The surface covered by the binder is formed by short stretches of strand, the turn between them and neighboring loops of the cat flea (Ctenocephalides felis) protein NPC intracellular cholesterol transporter 2 homolog a-like. The binder is a nanobody of 125 residues. All structures and binding effects described here come from computation, and none is an experimental observation.

The target sequence is: MRLFVVFSYYCALGSSSYKSLQNVSDRNTPLPDSVEVAGCDRLPCSLKRGTDSLTEVKLTLPSDTATLAPYVKAKVGGLTVPYPLPPHLNNACDHLNDGAQCPLKKGDQVTYNLKVPVLQSYPSINLDLMVSLVDDSNESVVCFKIPCKVV

The starting nanobody is: QVQLVESGGGSVQAGGSLRLSCAASGSTSNIIIYGWFRQAPGKEREGVAALITFLGYTYYANSVKGRFTVSLDNAKNTVYLQMNSLKPEDTALYYCAAAKTDLSKDFLGGDADYWGQGTQVTVSA

This is the structural model for those sequences.
């Protein structure tokens, strides 16, 4: 049985330091081809403490792509905060299926495996997990959010 | 069902320091944001600092960045505001606030679930 999660979302360029921001009011926000959250059959998706949340993101590259970086944010109680990934998870090129590797070509269809650690210490809260993949031109190639609850 | 009790306010000369405390009691396990707000006479209440409990992120008003530090002692359920290099403009009634998860709320805009009674801070020139 396969689970699809359908979103509406806003996309912004982000970093751990304050840098340039893209215009997030743009309704031409690039959508992935699909997003599948492991173990999630209805929204909000459960994030189990002490585990990693696994999400398959299928996308078609809009341009030639030399590097690809994930940026994750959490929207909690009206605040949007960075959700930093550990260094071994902060390069999307290392987490592509079926032997795909950067550099990628315009039109390539790839599956990115997003892994988001959920710490045992987290409280029981609702959050929106906001994800962007950013290429070597500082352009978001996909952007989406997942309504979640920590369990 | 959450009670917030502030302490540590008082009078200090400009350039001085104060540490405010906010003891939280009751059903505190589902609080995801603590924050400090202040209201000077004749002005609207403004957010000063906030702390996200599970990620440890802190946020500060531009007027206090580099001078104020918010922190949480989980063992004591106590939120602190360390205020250094105080200025007369920091004179205000300071409130502790807290919120549970609610995606429709704007905590830093003053949309909090629980409020303390406030503690006065007066900074003389």
């Amino acid at each position: 049985m396969r689970l699809f999660v359908v979103f509406s979302y806003y996309c912004a360029l982000g970093s751990s330091s304050y840098k340039s921001l893209q215009n997030v009011s743009d309704r031409n926000t690039p959508l992935p081809d699909s997003v599948e959250v492991a173990g999630c059959d209805r929204l909000p998706c459960s994030l189990k403490r002490g585990t990693d949340s696994l999400t398959e993101v299928k996308l078609t590259l809009p341009s030639d792509t030399a590097t690809l970086a994930p940026y994750v944010k959490a929207k909690v109680g009206g605040l949007t905060v960075p959700y930093p990934l550990p260094p071994h998870l902060n390069n999307a090129c290392d987490h592509l299926n079926d032997g795909a590797q950067c550099p990628l070509k315009k039109g390539d269809q790839v599956t990115y495996n997003l892994k988001v650690p959920v710490l045992q210490s987290y409280p029981s809260i609702n959050l929106d997990l906001m994800v962007s993949l950013v290429d070597d031109s500082n352009e978001s190639v996909v952007c989406f959010k997942i309504p979640c609850k920590v369990v | 069902q959450v009670q917030l009790v502030e302490s540590g306010g008082g009078s200090v000369q400009a350039g001085g320091s104060l540490r405010l405390s906010c003891a939280a009691s009751g059903s505190t396990s589902n609080i995801i944001i603590y924050g400090w707000f202040r209201q000077a006479p004749g002005k609207e209440r403004e957010g000063v600092a906030a702390l996200i409990t599970f990620l440890g992120y802190t946020y500060y008003a531009n007027s206090v960045k580099g001078r104020f530090t918010v922190s949480l002692d989980n063992a004591k359920n106590t939120v602190y505001l360390q205020m250094n290099s105080l200025k007369p403009e920091d004179t205000a009634l300071y409130y502790c606030a807290a919120a549970k998860t609610d995606l429709s709320k704007d905590f830093l805009g003053g949309d909090a679930d629980y409020w303390g009674q406030g503690t006065q801070v007066t900074v003389s020139a």

Residues are numbered sequentially along each chain, without an antibody numbering scheme. Mutations are always in the binder. Each mutant is built on the current lead, initially the starting nanobody, and its mutations are kept only if it improves on that lead. The starting nanobody cannot be placed reliably on the target, so its residues have no assignable contacts.

The first mutant combines F54E and Y59M, replacing two aromatic residues of CDR2. The predicted consequence for complex formation is a loss. The mutant has no dependable placement either, so contacts cannot explain the result. Chemically, the largest change is the exchange of a nonpolar ring for a negative charge.

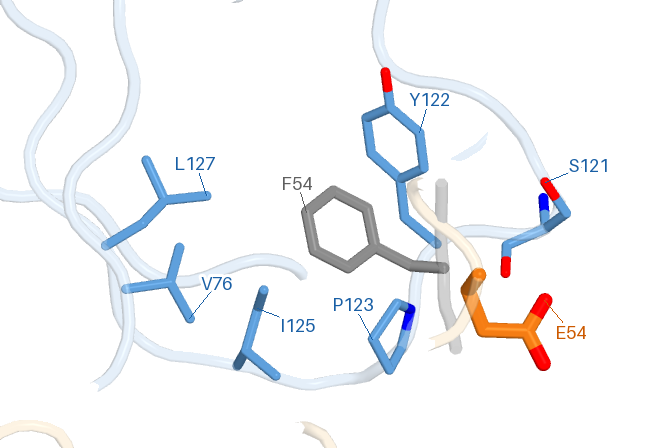
F54E is shown with the old side chain in gray, the new one in orange and target residues, including Tyr122, Pro123 and Ile125, in blue. Here and below, any dashes link polar atoms that lie close in one sampled model; the text follows the consensus of the predictions, so the two can differ.

T53S, Y57W and Y59L also alter CDR2, at residues with no known partners. According to the prediction, this variant binds worse than the current lead. Its position remains uncertain, and the enlarged ring at 57 cannot be separated from the smaller side chains at 53 and 59.

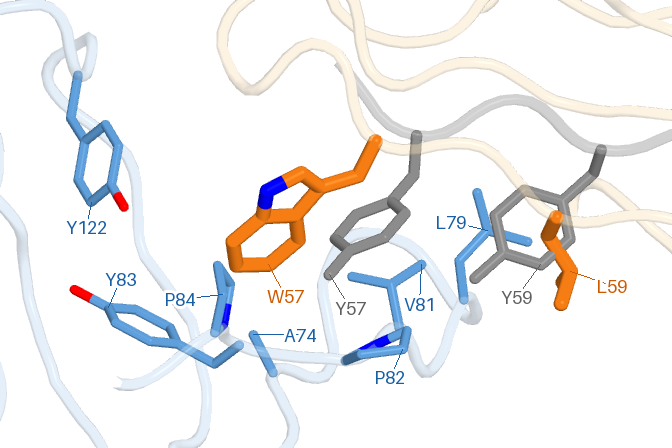
Y57W and Y59L are shown with target Leu79, Val81, Pro82 and Tyr83.

T53W, F54V and Y59T add bulk at one CDR2 position and remove rings from two others, again without established contacts. The computed effect on binding is unfavorable. No reliable interface emerges, although this is another loss in which Phe54 and Tyr59 are both replaced.

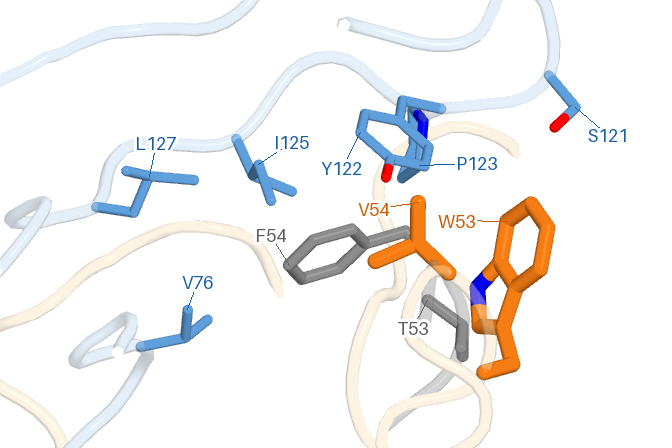
F54V and T53W are shown with target Val76, Tyr122, Pro123 and Ile125.

F54S and F107R exchange phenylalanines of undefined role, in CDR2 and CDR3, for a small polar residue and a cationic one. Placed in the current lead, they shift predicted binding unfavorably. The complex stays unresolved, and the loss of nonpolar surface is only a possible cause.

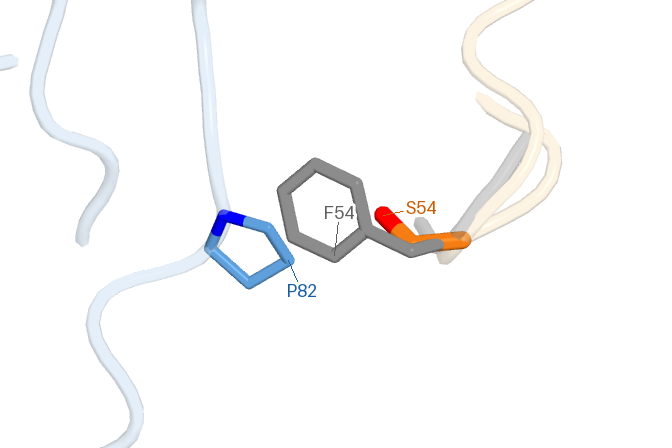
F54S is shown with target Pro82, with the old binder superimposed on the new pose.

I32Q, I52Y and Y59G change one CDR1 residue and two in CDR2, none with an assigned contact. This binder is expected to hold the target less avidly than the current lead. With no trustworthy geometry, the effects of added polarity, added bulk and a more flexible backbone are indistinguishable.

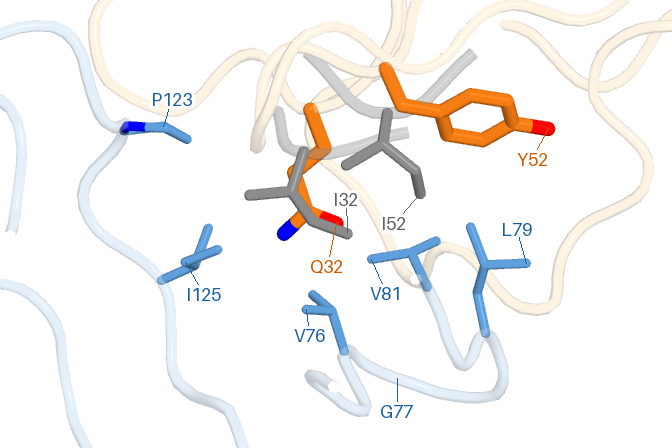
I32Q and I52Y are shown with target Val76, Leu79, Val81 and Ile125.

I52L, L103F and L108Y swap an isoleucine for its isomer in CDR2 and put rings in place of two CDR3 leucines, all without known partners. The predicted consequence for complex formation is negligible, and the current lead stays. These largely hydrophobic replacements do not settle the binder's orientation.

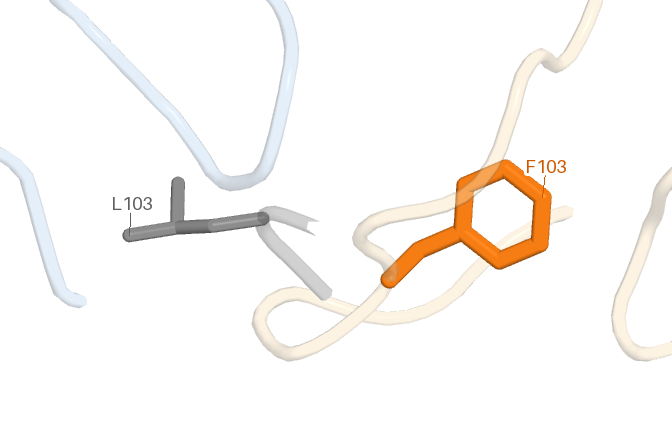
L103F is shown with the old binder superimposed on the new pose and no target residue near enough to draw.

L55P and Y57A in CDR2 accompany F107Y in CDR3, where the original contacts are likewise undetermined. The prediction has this variant binding worse than the current lead. It offers no firm structure to interpret, though proline restricts the backbone and alanine leaves little side chain for packing.

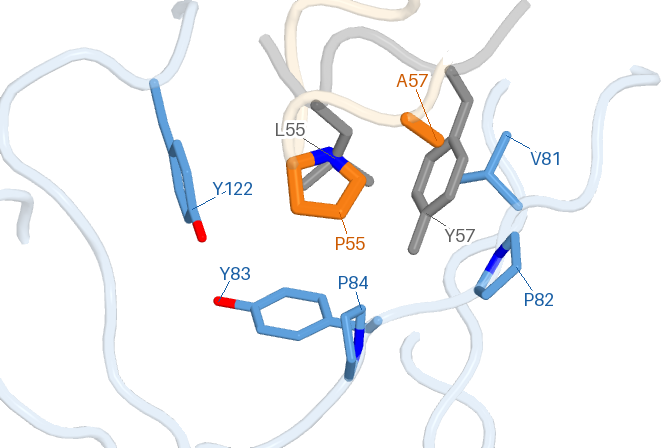
L55P and Y57A are shown with target Val81, Pro82, Tyr83 and Tyr122.

L55I moves a branch point in CDR2, while T101A and D106S trim two polar CDR3 residues, whose partners are also unknown. The computed effect on binding is essentially null, so the mutations are not kept. The placement is still doubtful, which makes this weak evidence that the positions are tolerant.

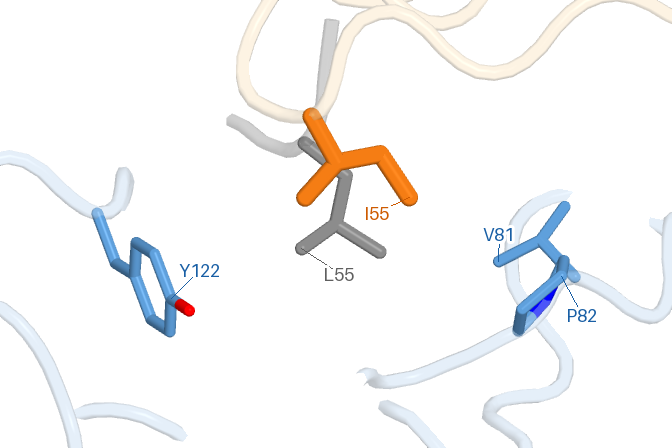
L55I is shown with target Val81, Pro82 and Tyr122.

F54I, Y57Q and T101L replace two CDR2 rings and a CDR3 threonine, none of them located against the target. Introduced into the current lead, they move predicted binding in the unfavorable direction. No dependable contacts appear, but the losses involving Phe54 now span charged, polar and aliphatic replacements.

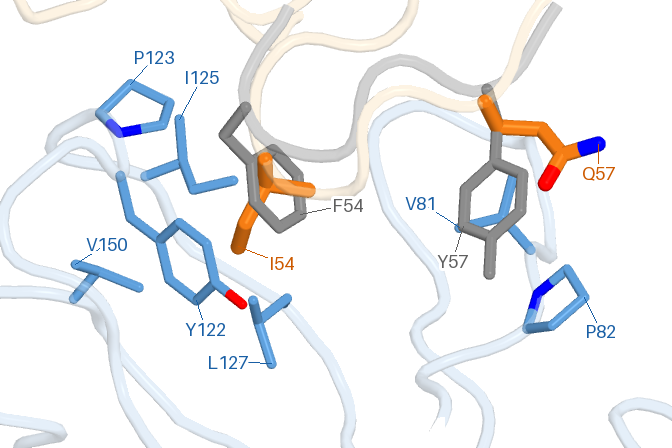
F54I and Y57Q are shown with target Val81, Pro82, Tyr122 and Ile125.

Y57F removes a hydroxyl in CDR2 and T101M lengthens a CDR3 side chain, at positions with no defined contacts so far. The binder is expected to engage the target more avidly, and it becomes the current lead. It also adopts a well-defined pose, with Phe57 against target Val81 and Pro82, and Met101 against target Ile125. Both mutations remove a hydroxyl and present nonpolar surface to nonpolar partners, which plausibly lowers the cost of shedding water. Neither can be credited alone.

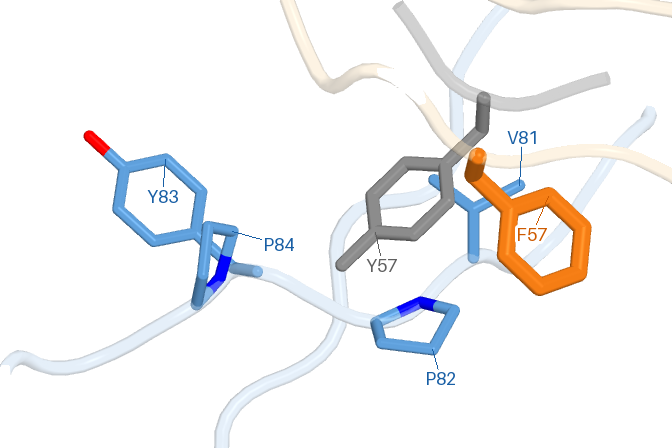
Y57F is shown with target Val81, Pro82, Tyr83 and Pro84.

The next mutant carries I52S, M101H and F107Y. In the current lead, Ile52 rests on target Val76, Leu79 and Val81, Met101 meets Ile125, and Phe107 grazes Gly77. The predicted consequence for complex formation is a large loss, and the defined pose disappears. All three mutations add polarity, and serine is probably too small to cover the three aliphatic residues reached by Ile52.

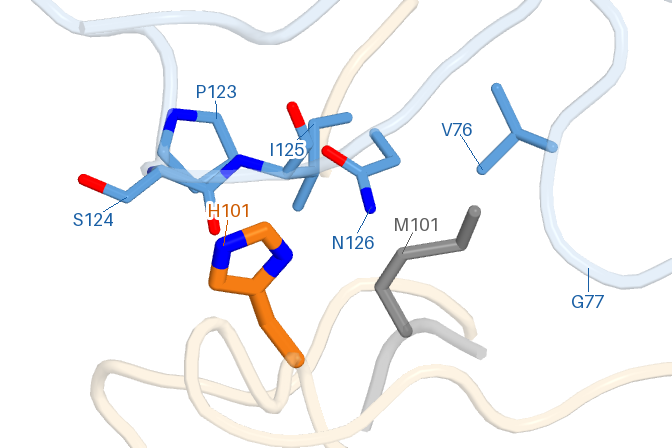
M101H is shown with target Pro123, Ser124 and Ile125, with the variant superimposed on the earlier design's pose.

I33L, F57Y and K105H affect all three CDRs. Ile33 lies against target Gly77, Phe57 against Val81 and Pro82, and the backbone of Lys105 hydrogen-bonds to that of Gly78. According to the prediction, this variant binds worse than the current lead, and it can no longer be positioned reliably. The return of tyrosine at 57 is consistent with an unwelcome hydroxyl, but the other two mutations could equally disturb the fit at the target's glycine turn.

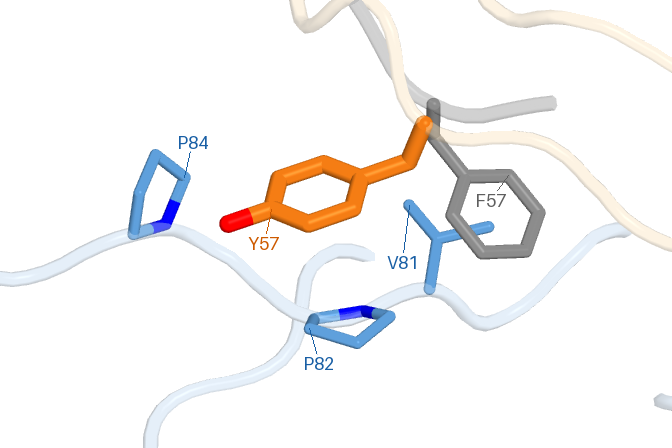
F57Y is shown with target Val81, Pro82 and Pro84.

Y59V, L103F and L108F are tested together. Tyr59 makes no persistent contact, Leu103 lies against target Asn126, and Leu108 against Leu79. The computed effect on binding is strongly favorable, and the mutant becomes the current lead. Val59 lightly touches target Leu79, Thr80 and Val81, Phe103 lies on Gly77, and Phe108 retains Leu79. Elsewhere, binder Leu55 gains target Tyr122 and Phe107 gains Leu79, while Ile33 loses Gly77.

Glycine leaves the backbone exposed for a flat ring to cover, so the binder may now fit the turn more closely. However, L103F belonged to an earlier mutant that made no appreciable difference, suggesting that any benefit depends on its companions or on an established pose.

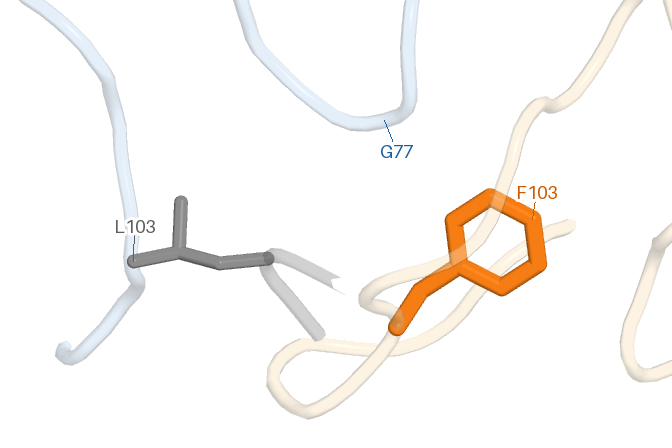
L103F is shown with target Gly77, with the old binder superimposed on the new pose.

T53I, M101Y and F107Y follow. Thr53 has no lasting contact, Met101 now sits against target Pro123, and Phe107 covers Leu79 while forming a backbone hydrogen bond with Gly77. In the current lead, these mutations shift predicted binding sharply for the worse, and the pose becomes uncertain. A rigid polar ring may fit poorly where flexible methionine sits, as the histidine mutant also suggests. Both mutants contain F107Y, however, so its hydroxyl is an alternative explanation.

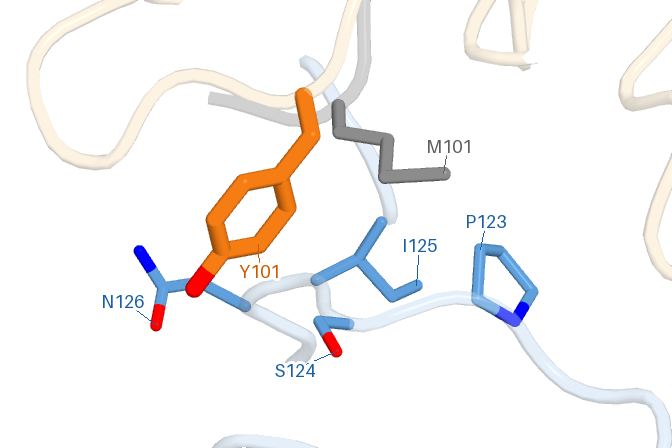
M101Y is shown with target Pro123, Ser124 and Ile125, with the variant superimposed on the earlier design's pose.

T58P in CDR2 is combined with S104D and D106N in CDR3. Thr58 and Ser104 have no consistent partners, and Asp106 only brushes target Gly77 and Gly78. The binder is expected to hold the target more avidly, and it becomes the current lead. The mutated positions keep the same sparse contacts, which do not explain the gain, but binder Ala50 now reaches target Leu79 and Leu55 reaches Val81. The effect may be indirect, with proline stiffening CDR2 or the relocated negative charge adjusting CDR3.

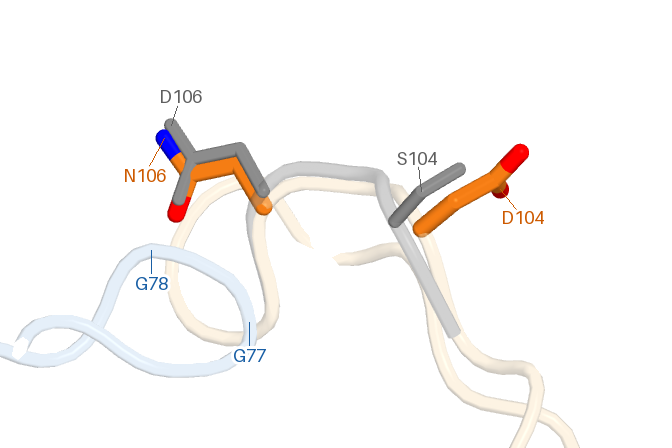
D106N and S104D are shown with target Gly77 and Gly78.

F54D, F103L and N106L alter both of these loops. Phe54 lies across target Tyr122, Pro123 and Ile125, Phe103 covers Gly77, and Asn106 skims Gly77 and Gly78. The predicted consequence for complex formation is a severe loss, with no reliable pose remaining. Aspartate would put a charge against a nonpolar patch, and the failure of every mutant lacking Phe54 suggests that its ring matters. Removal of the ring at 103 and the leucine at 106 may also contribute.

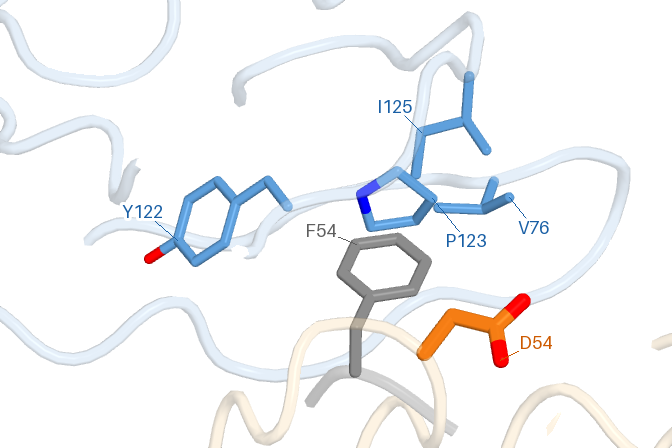
F54D is shown with target Val76, Tyr122, Pro123 and Ile125.

I33M, V59L and K105T each change a side chain's length. Ile33 now meets target Leu79, Val59 lightly touches Leu79, Thr80 and Val81, and Lys105 grazes Gly77 and Gly78. According to the prediction, this variant binds far worse than the current lead. Met33 keeps Leu79, but Leu59 loses Val81 and Thr105 loses Gly77. Binder Ile32 also leaves target Ile125, Phe103 leaves Gly77, and the backbone hydrogen bond from Phe107 to Gly77 is lost. Modest changes in shape therefore seem able to loosen contacts well beyond the mutated sites.

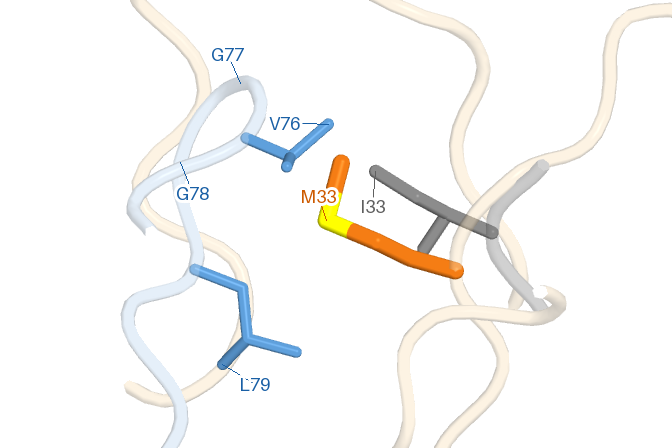
I33M is shown with target Val76, Gly77, Gly78 and Leu79.

The best design overall is thus the lead carrying Y57F, T58P, Y59V, T101M, L103F, S104D, D106N and L108F. It is predicted to bind far better than the starting nanobody, through a confidently modelled interface.

Its sequence is: QVQLVESGGGSVQAGGSLRLSCAASGSTSNIIIYGWFRQAPGKEREGVAALITFLGFPVYANSVKGRFTVSLDNAKNTVYLQMNSLKPEDTALYYCAAAKMDFDKNFFGGDADYWGQGTQVTVSA

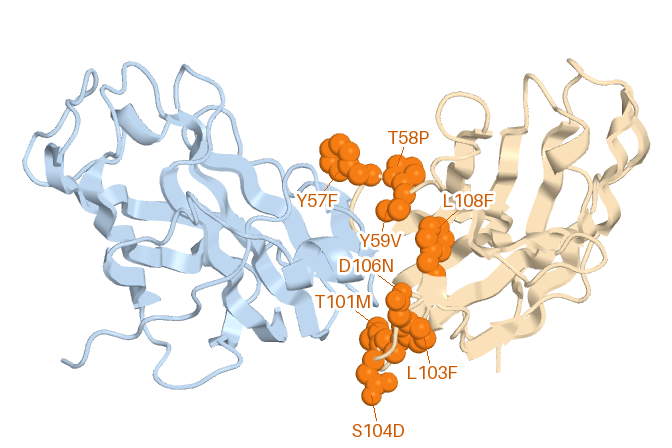
The final complex is shown with the target in pale blue, the binder in pale orange and side chains that differ from the start as orange spheres.

For this target, the predictions favor closely fitted nonpolar side chains over three adjoining areas. On the strands, target Leu79 gathers binder Ile33, Ala50, Ile52, Phe107 and Phe108, with Ile52 also spanning Val76 and Val81. Further along, binder Leu55 reaches target Val81, Tyr83 and Tyr122, and Phe57 covers Val81, Pro82 and Pro84. On the loop bearing target Tyr122, Pro123 and Ile125, the preferred partners are an aromatic ring at binder position 54, flexible methionine at 101 and isoleucine at 32. At the turn, target Gly77 accepts the ring of Phe103 and a backbone hydrogen bond with Phe107.

The predictions accommodate polar residues at the periphery, as at 104 and 106, along with proline at 58 and a compact valine at 59. They argue against replacing Phe54, making 52 small and polar, placing polar rings at 101, adding a hydroxyl at 57 or 107, and lengthening 33 and 59. Because every mutant changes several residues, these preferences are inferences from combinations, and the contribution of any single side chain remains uncertain.